# Designing a minibinder against a bacterial four-helix bundle

The site on this bacterial four-helix bundle protein poses a problem of mixed chemistry. Aromatic and aliphatic side chains lie among charged and polar ones on a largely helical surface, so a binder must cover the greasy parts without leaving the polar groups short of partners.

Target sequence: MFKFQRLNVWVKAKDYSRELFLIANRLPSSYRFSFADQLIRAGLSITNNIAEGTGRLTSLEQRNFYNMAKGSVYETVNILIVLSEEGFVKSENLDGMVDGADEISKMLTGLINRK

Starting minibinder, 73 residues: MKELKEFIEKVKNMDFMDRFKEAMKFLRYLEENYKEFGLDLEELSDIKMLAYRVVFFPDIKSYEDLKKYVEEN

A model of the two together, with the target as the first chain:
Amino acid sequence: MFKFQRLNVWVKAKDYSRELFLIANRLPSSYRFSFADQLIRAGLSITNNIAEGTGRLTSLEQRNFYNMAKGSVYETVNILIVLSEEGFVKSENLDGMVDGADEISKMLTGLINRK
Amino acid sequence: MKELKEFIEKVKNMDFMDRFKEAMKFLRYLEENYKEFGLDLEELSDIKMLAYRVVFFPDIKSYEDLKKYVEEN
Repeated sequence: MFKFQRLNVWVKAKDYSRELFLIANRLPSSYRFSFADQLIRAGLSITNNIAEGTGRLTSLEQRNFYNMAKGSVYETVNILIVLSEEGFVKSENLDGMVDGADEISKMLTGLINRK
Repeated sequence: MKELKEFIEKVKNMDFMDRFKEAMKFLRYLEENYKEFGLDLEELSDIKMLAYRVVFFPDIKSYEDLKKYVEEN
């Protein structure tokens, strides 16, 4: 078991990405090719970039991967907001997801600012 | 389809990150070749969603398990 698998931000990102998949899976088939695929891939990218960051030797390389993970978080929030405006995500569910995204983003910022 | 069954068998004992990486390889191959498999875009999308489900739900270990989850959800 790799060390990143017990890192709180990675575990939260994995749980967050699973919730993104569940939202994507409920979308009508006409949305599955674009929005659903984009949402799932963005969610998985958060987990991948965190994991890769933990394996890098230099602080610069680690920070670059954590920044990419943070960018993927913003991408998921953008897609969720669009889906909510289209009526596929209720405002209560959007608020919960955005709270989770914000927590992950703050944890990543903490890692990026660590010396 | 046969390639999806092969993907499931390949990843059934892998952890989350390894299933994710194998899924990306499988999906890229599928996207580049779907017409050769006789798939339209909707069928391609359906298979992609099934592959993603295998990544997130580690108790799916066979094509029969996947069909059961699709029918229940």

All structures and effects on binding described here come from computer prediction, not from laboratory experiment. Each design is made from the best one so far, the incumbent, and compared with it.

## Design 1: L44T and F56R

What happens when the binder's Leu44 becomes threonine and its Phe56 becomes arginine, both in helix 3?

Result: The design ranks far worse, and the model cannot place it reliably on the target. The binder's Leu44 only grazes target Phe33, whereas Phe56 rests against target Ser17, Arg18, Phe21 and Leu44. Putting a positive charge beside Arg18 and nonpolar side chains is a plausible cause, but the changes are not separated.

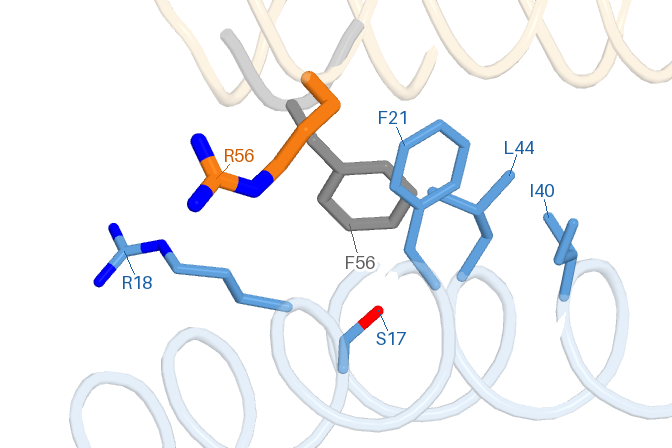
F56R beside target Ser17, Arg18, Phe21, Ile40 and Leu44, with the old side chain gray, the new one orange and target residues blue. The close-ups each come from a single predicted structure, whose polar contacts are dashed; only those that persist from model to model count as bonds in the text.

## Design 2: L27Y

How does tyrosine do in place of Leu27, in the binder's helix 2?

Result: This change is predicted to weaken binding greatly, and no dependable complex emerges. Leu27 hardly reaches target Arg41, so lost contacts do not explain it. The bulky ring may disrupt local packing.

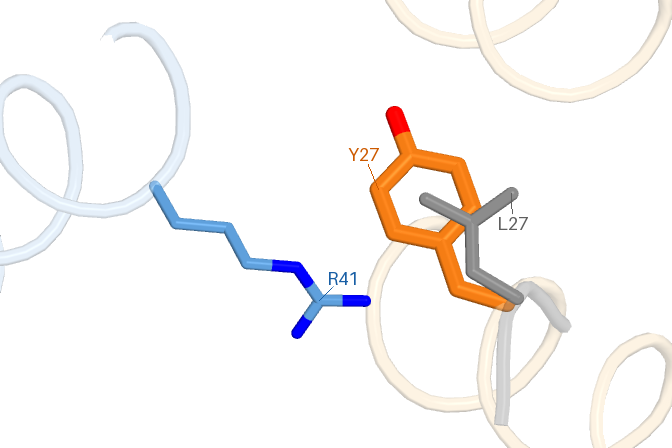
L27Y beside target Arg41.

## Design 3: Y52N

What follows from replacing Tyr52, in the binder's helix 3, with asparagine?

Result: The design ranks much worse, with its placement uncertain. Tyr52 lies against target Phe21, Ile40 and Leu44 while hydrogen bonding to Asp37 and Arg41. Asparagine is probably too short and polar to serve both kinds of neighbor.

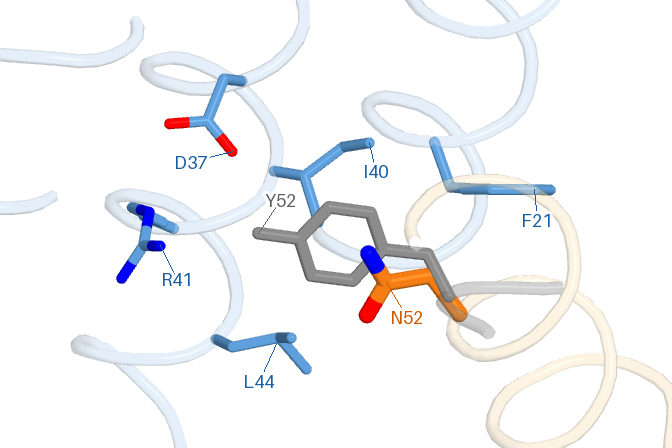
Y52N among target Phe21, Asp37, Ile40, Arg41 and Leu44.

## Design 4: S45R and Y52F

How does helix 3 fare with arginine at 45 and phenylalanine at 52?

Result: The pair is predicted to weaken binding sharply. Ser45 only brushes target Arg32 and Phe33; Arg45 leans on both and on Ser29, hydrogen bonding to the Ser29 backbone. Phe52 retains the tyrosine's nonpolar contacts but loses its hydrogen bonds to target Asp37 and Arg41. The missing hydroxyl may be costly, though so may a new positive charge near Arg32.

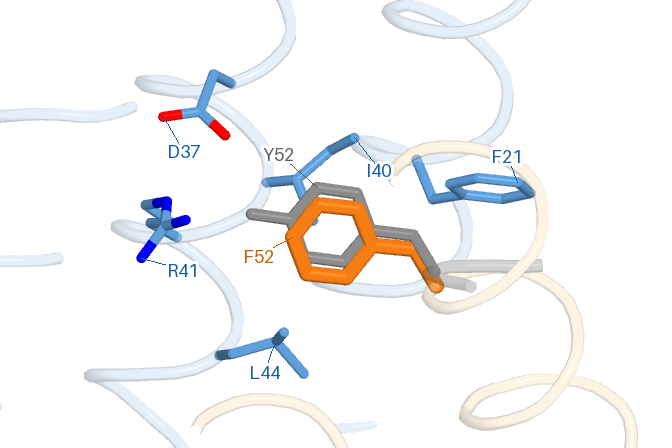
Y52F among target Phe21, Asp37, Ile40, Arg41 and Leu44.

## Design 5: R53A

What comes of trimming the binder's Arg53, in helix 3, to alanine?

Result: The design ranks better and becomes the incumbent. Both side chains touch target Phe21, so the contacts do not explain the gain. Alanine favors helices, and it may also help by removing a long, charged chain from beside an aromatic patch.

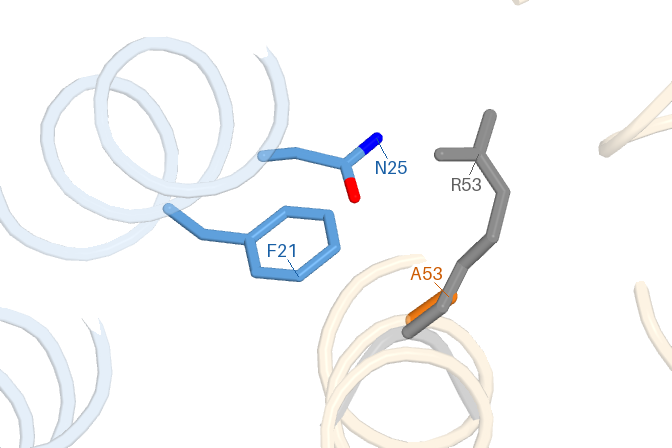
R53A beside target Phe21 and Asn25.

## Design 6: F20Q

What does glutamine do in place of Phe20, in the binder's helix 2?

Result: F20Q is predicted to strengthen binding and joins R53A in the incumbent. Phe20 sits against target Leu44 and Asn48. Gln20 keeps the Leu44 contact and hydrogen bonds to target Thr47, suggesting that an amide suits this partly polar spot better than a ring does.

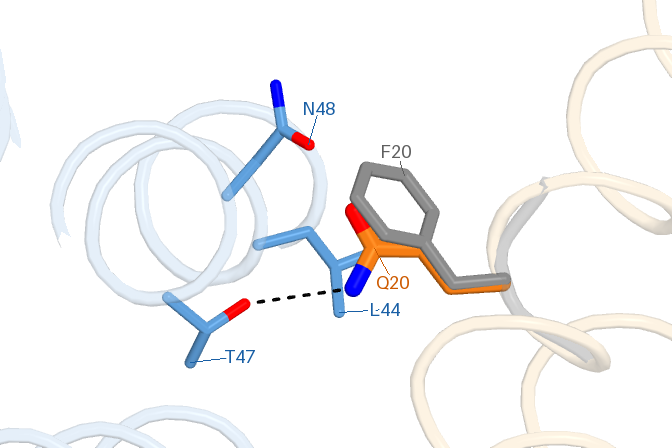
F20Q beside target Leu44, Thr47 and Asn48.

## Design 7: L27F and Y52E

How does the binder respond to phenylalanine at 27 and glutamate at 52?

Result: It ranks far worse, and the model finds no trustworthy arrangement. Leu27's faint contact with target Arg41 is again at stake. Glutamate could pair with Arg41, but it lacks Tyr52's ring and would bring a negative charge near target Asp37. Either change could be responsible, since other substitutions at each position fare badly alone.

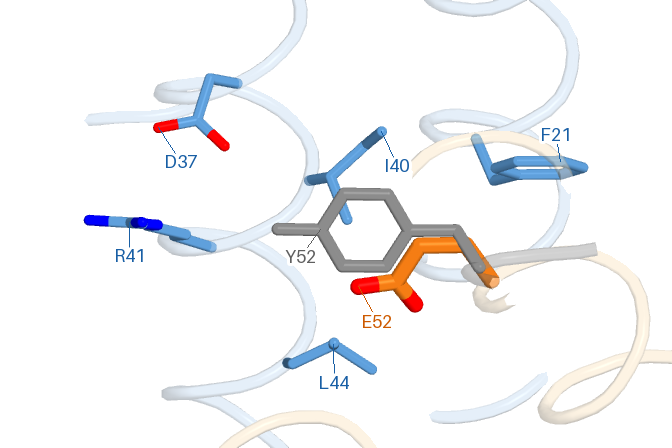
Y52E among target Phe21, Asp37, Ile40, Arg41 and Leu44.

## Design 8: S45N

What is the effect of asparagine in place of the binder's Ser45?

Result: The ranking is essentially unchanged, and the incumbent stays. Ser45 now rests on target Phe33, and Asn45 does likewise. The binder's Glu42 also comes into contact with Phe33, without evident benefit.

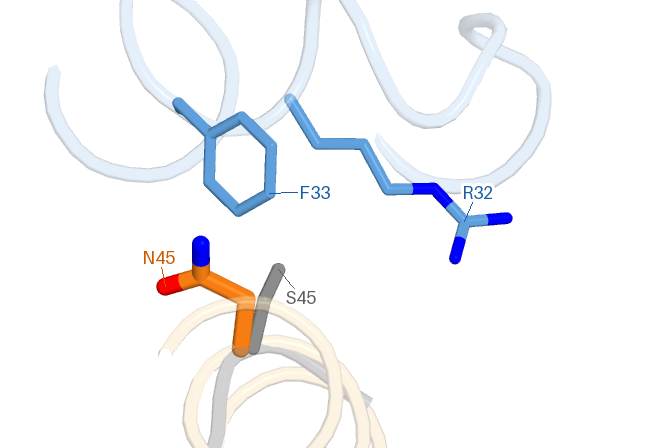
S45N beside target Arg32 and Phe33.

## Design 9: L27I and S45N

What if that asparagine is combined with isoleucine at 27?

Result: This design ranks level with the incumbent and is not kept. Ile27 just skims target Arg41, as leucine does, and Asn45 preserves the contact with target Phe33. The binder's Gln20 adds a hydrogen bond to target Asn48. Both positions appear to accept a fairly similar side chain.

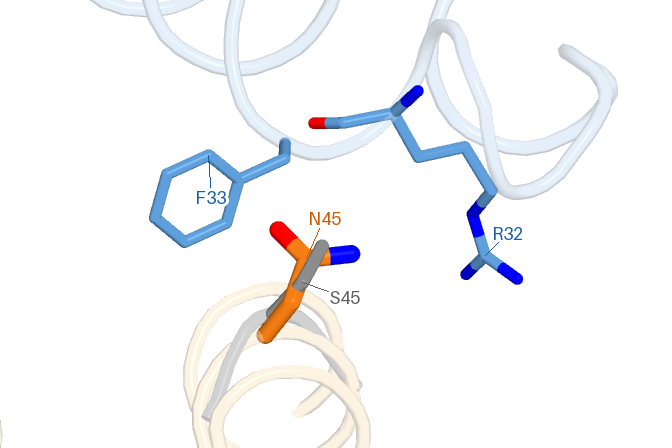
S45N beside target Arg32 and Phe33.

## Design 10: F16M and M49D

What happens with methionine at 16 in helix 2 and aspartate at 49 in helix 3?

Result: Together they are predicted to weaken binding severely. Phe16 spans target Trp10, Lys14, Leu44 and Thr47, while Met16 reaches only Lys14. Met49 covers target Phe21, Ala24, Asn25 and Ile40, and Asp49 exchanges all this for a salt bridge to Arg32.

Elsewhere, binder Phe56 gains contact with target Ile40 and a backbone hydrogen bond to Arg18, but the hydrogen bonds from binder Gln20 to target Thr47 and binder Tyr52 to target Arg41 disappear. The lost packing probably outweighs the gains, though the blame cannot be divided.

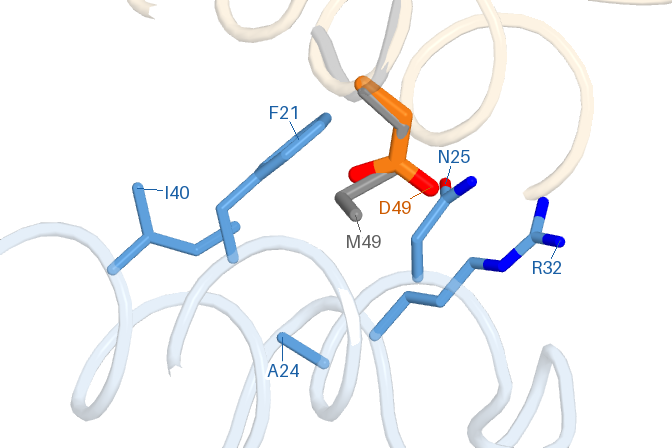
M49D among target Phe21, Ala24, Asn25, Arg32 and Ile40.

## Design 11: V55I

What does enlarging the binder's Val55, in helix 3, to isoleucine do?

Result: Predicted binding is about the same, so valine stays. Val55 has no lasting contact with the target, whereas Ile55 reaches target Leu44, and the hydrogen bond from binder Gln20 to target Asn48 reappears. Extra contacts alone need not improve a design.

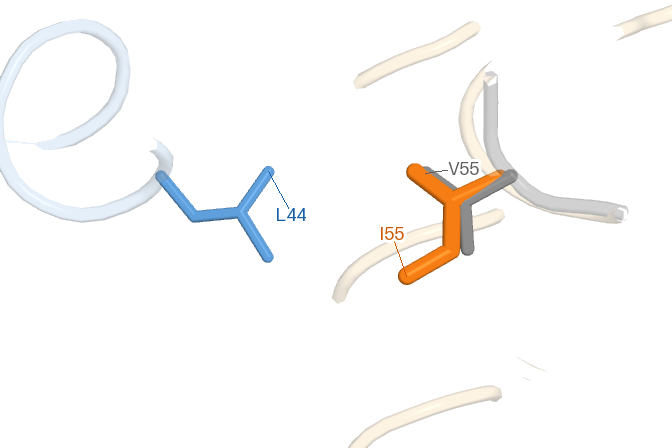
V55I beside target Leu44.

## Design 12: K68E

How does reversing the charge of Lys68, in the binder's helix 4, play out?

Result: The rank hardly moves, and the incumbent stands. Neither side chain touches the target consistently, which probably explains the indifference. Binder Gln20 gains the hydrogen bond to target Asn48, while binder Ser45 slips off target Phe33.

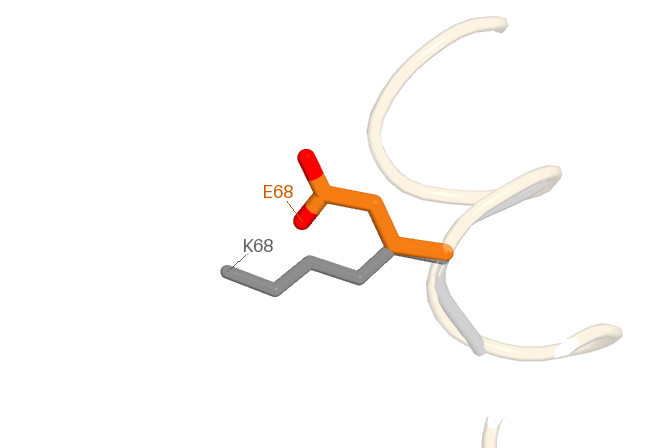
K68E, with no target residue near enough to be drawn.

## Design 13: L41F and F56L

What happens when the binder's Leu41 and Phe56 exchange side chains?

Result: The exchange ranks worse and is dropped. Phe41 meets target Phe33 just as leucine does. Leu56 retains target Ser17, Arg18 and Phe21 and adds a backbone hydrogen bond to Arg18, but no longer reaches target Leu44. Binder Tyr69 meanwhile settles on Phe21. The reduced reach at 56 may be the cost, although L41F could contribute.

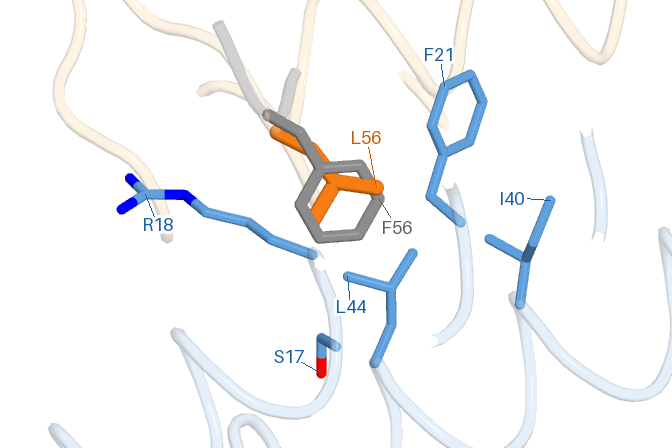
F56L among target Ser17, Arg18, Phe21, Ile40 and Leu44.

## Design 14: Y69W and N73Q

How does the binder fare with tryptophan at 69 in helix 4 and glutamine at its C-terminus?

Result: The pair is predicted to strengthen binding, and both changes enter the incumbent. Tyr69 only grazes target Phe21 and Asn25, while Trp69 lies against Phe21. Asn73 has no stable target contact, and Gln73 lightly brushes target Leu22 and Asn25. The hydrogen bond from binder Gln20 to target Asn48 forms here too, as it does in some designs that bring no gain. Fuller cover of Phe21 is a reasonable explanation, but neither change is tested alone.

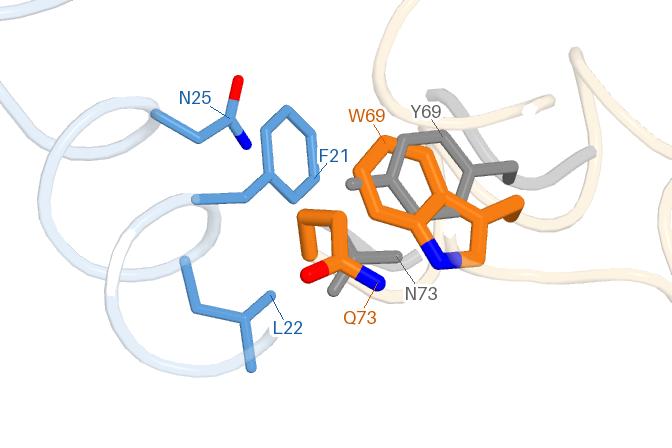
Y69W and N73Q beside target Phe21, Leu22 and Asn25.

## Design 15: L27I and E36D

What do isoleucine at 27 and aspartate at 36, both in helix 2, bring?

Result: The design ranks about equal to the incumbent, which remains. Position 27 keeps its glancing contact with target Arg41. Neither Glu36 nor Asp36 engages the target steadily, and the binder's charge is preserved.

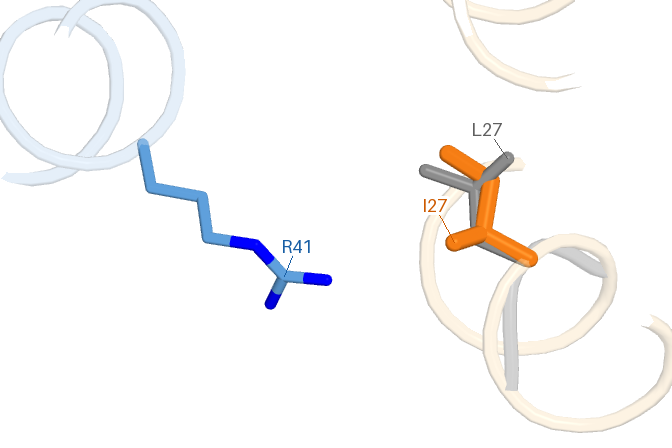
L27I beside target Arg41.

## Design 16: L27I

What does L27I do on its own?

Result: It leaves predicted binding much as it is and is not adopted. Isoleucine, like leucine, scarcely meets target Arg41. Set beside the designs with tyrosine or phenylalanine here, this suggests room for a medium aliphatic side chain but not a ring.

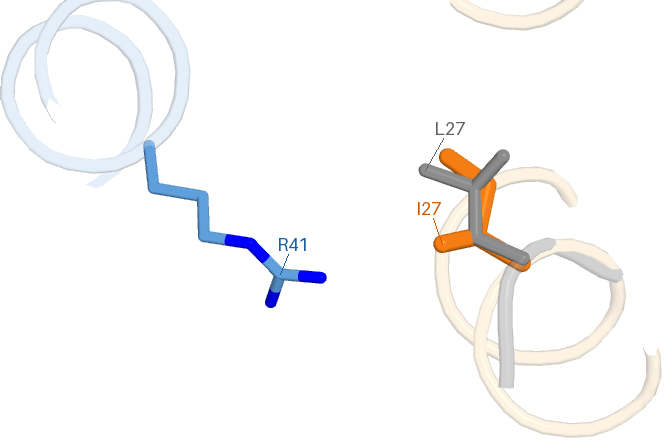
L27I beside target Arg41.

## Design 17: E71A

What follows when the binder's Glu71, in helix 4, becomes alanine?

Result: The design ranks neither clearly better nor worse, so the incumbent holds. Neither residue keeps contact with the target, and this charge appears dispensable.

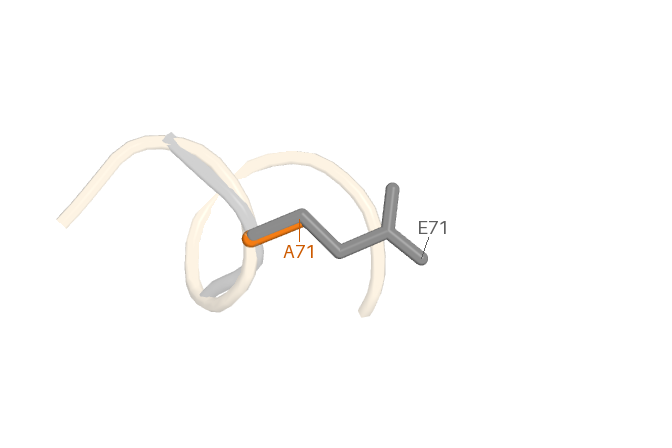
E71A, with no target residue near enough to be drawn.

## The overall best design

Design 14, carrying F20Q, R53A, Y69W and N73Q, is the best. It ranks far better than the start, and its interface is predicted with confidence.

Final sequence: MKELKEFIEKVKNMDFMDRQKEAMKFLRYLEENYKEFGLDLEELSDIKMLAYAVVFFPDIKSYEDLKKWVEEQ

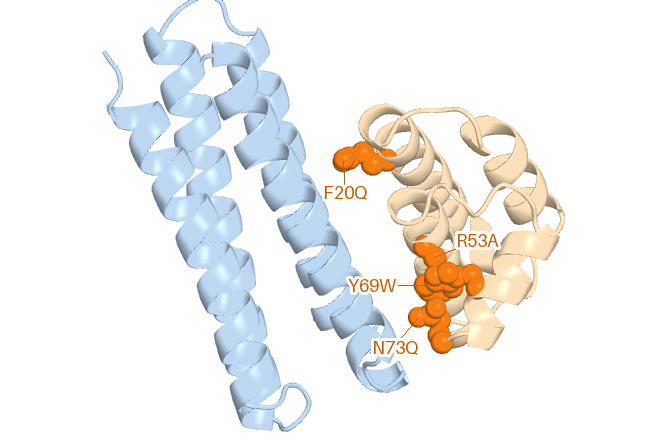
The whole final complex, with the target pale blue, the binder pale orange and side chains that differ from the start as orange spheres.

## What this target wants from a binder

The predictions favor broad nonpolar cover of target Phe21, Ile40 and Leu44. Binder Tyr52 is central, offering a ring to those residues and hydrogen bonds to Asp37 and Arg41; every design replacing it ranks far worse. Around Phe21, the preferred binder has flexible, nonpolar Met49, small Ala53 and aromatic Phe56, Phe57 and Trp69. Toward target Trp10 it has Phe16 and Met17. Evidence for positions 16, 49, 56 and 69 comes only from paired changes, and 17 and 57 are never varied.

Where the surface turns polar, the predictions favor matching groups. Binder Gln20 hydrogen bonds to target Thr47 and Asn48. Binder Glu31, Asp46 and Lys48 form salt bridges with target Arg41, Arg32 and Asp37 respectively, although their worth is untested and Glu31 and Lys48 also lie near like charges. Beside target Phe33, either serine or asparagine serves at binder position 45.

The predictions argue against a ring at binder position 27, new charges at 49, 52 or 56, and smaller side chains in place of the aromatics at 16, 52 and 56. Changing charges away from the interface, at 68 or 71, makes little predicted difference.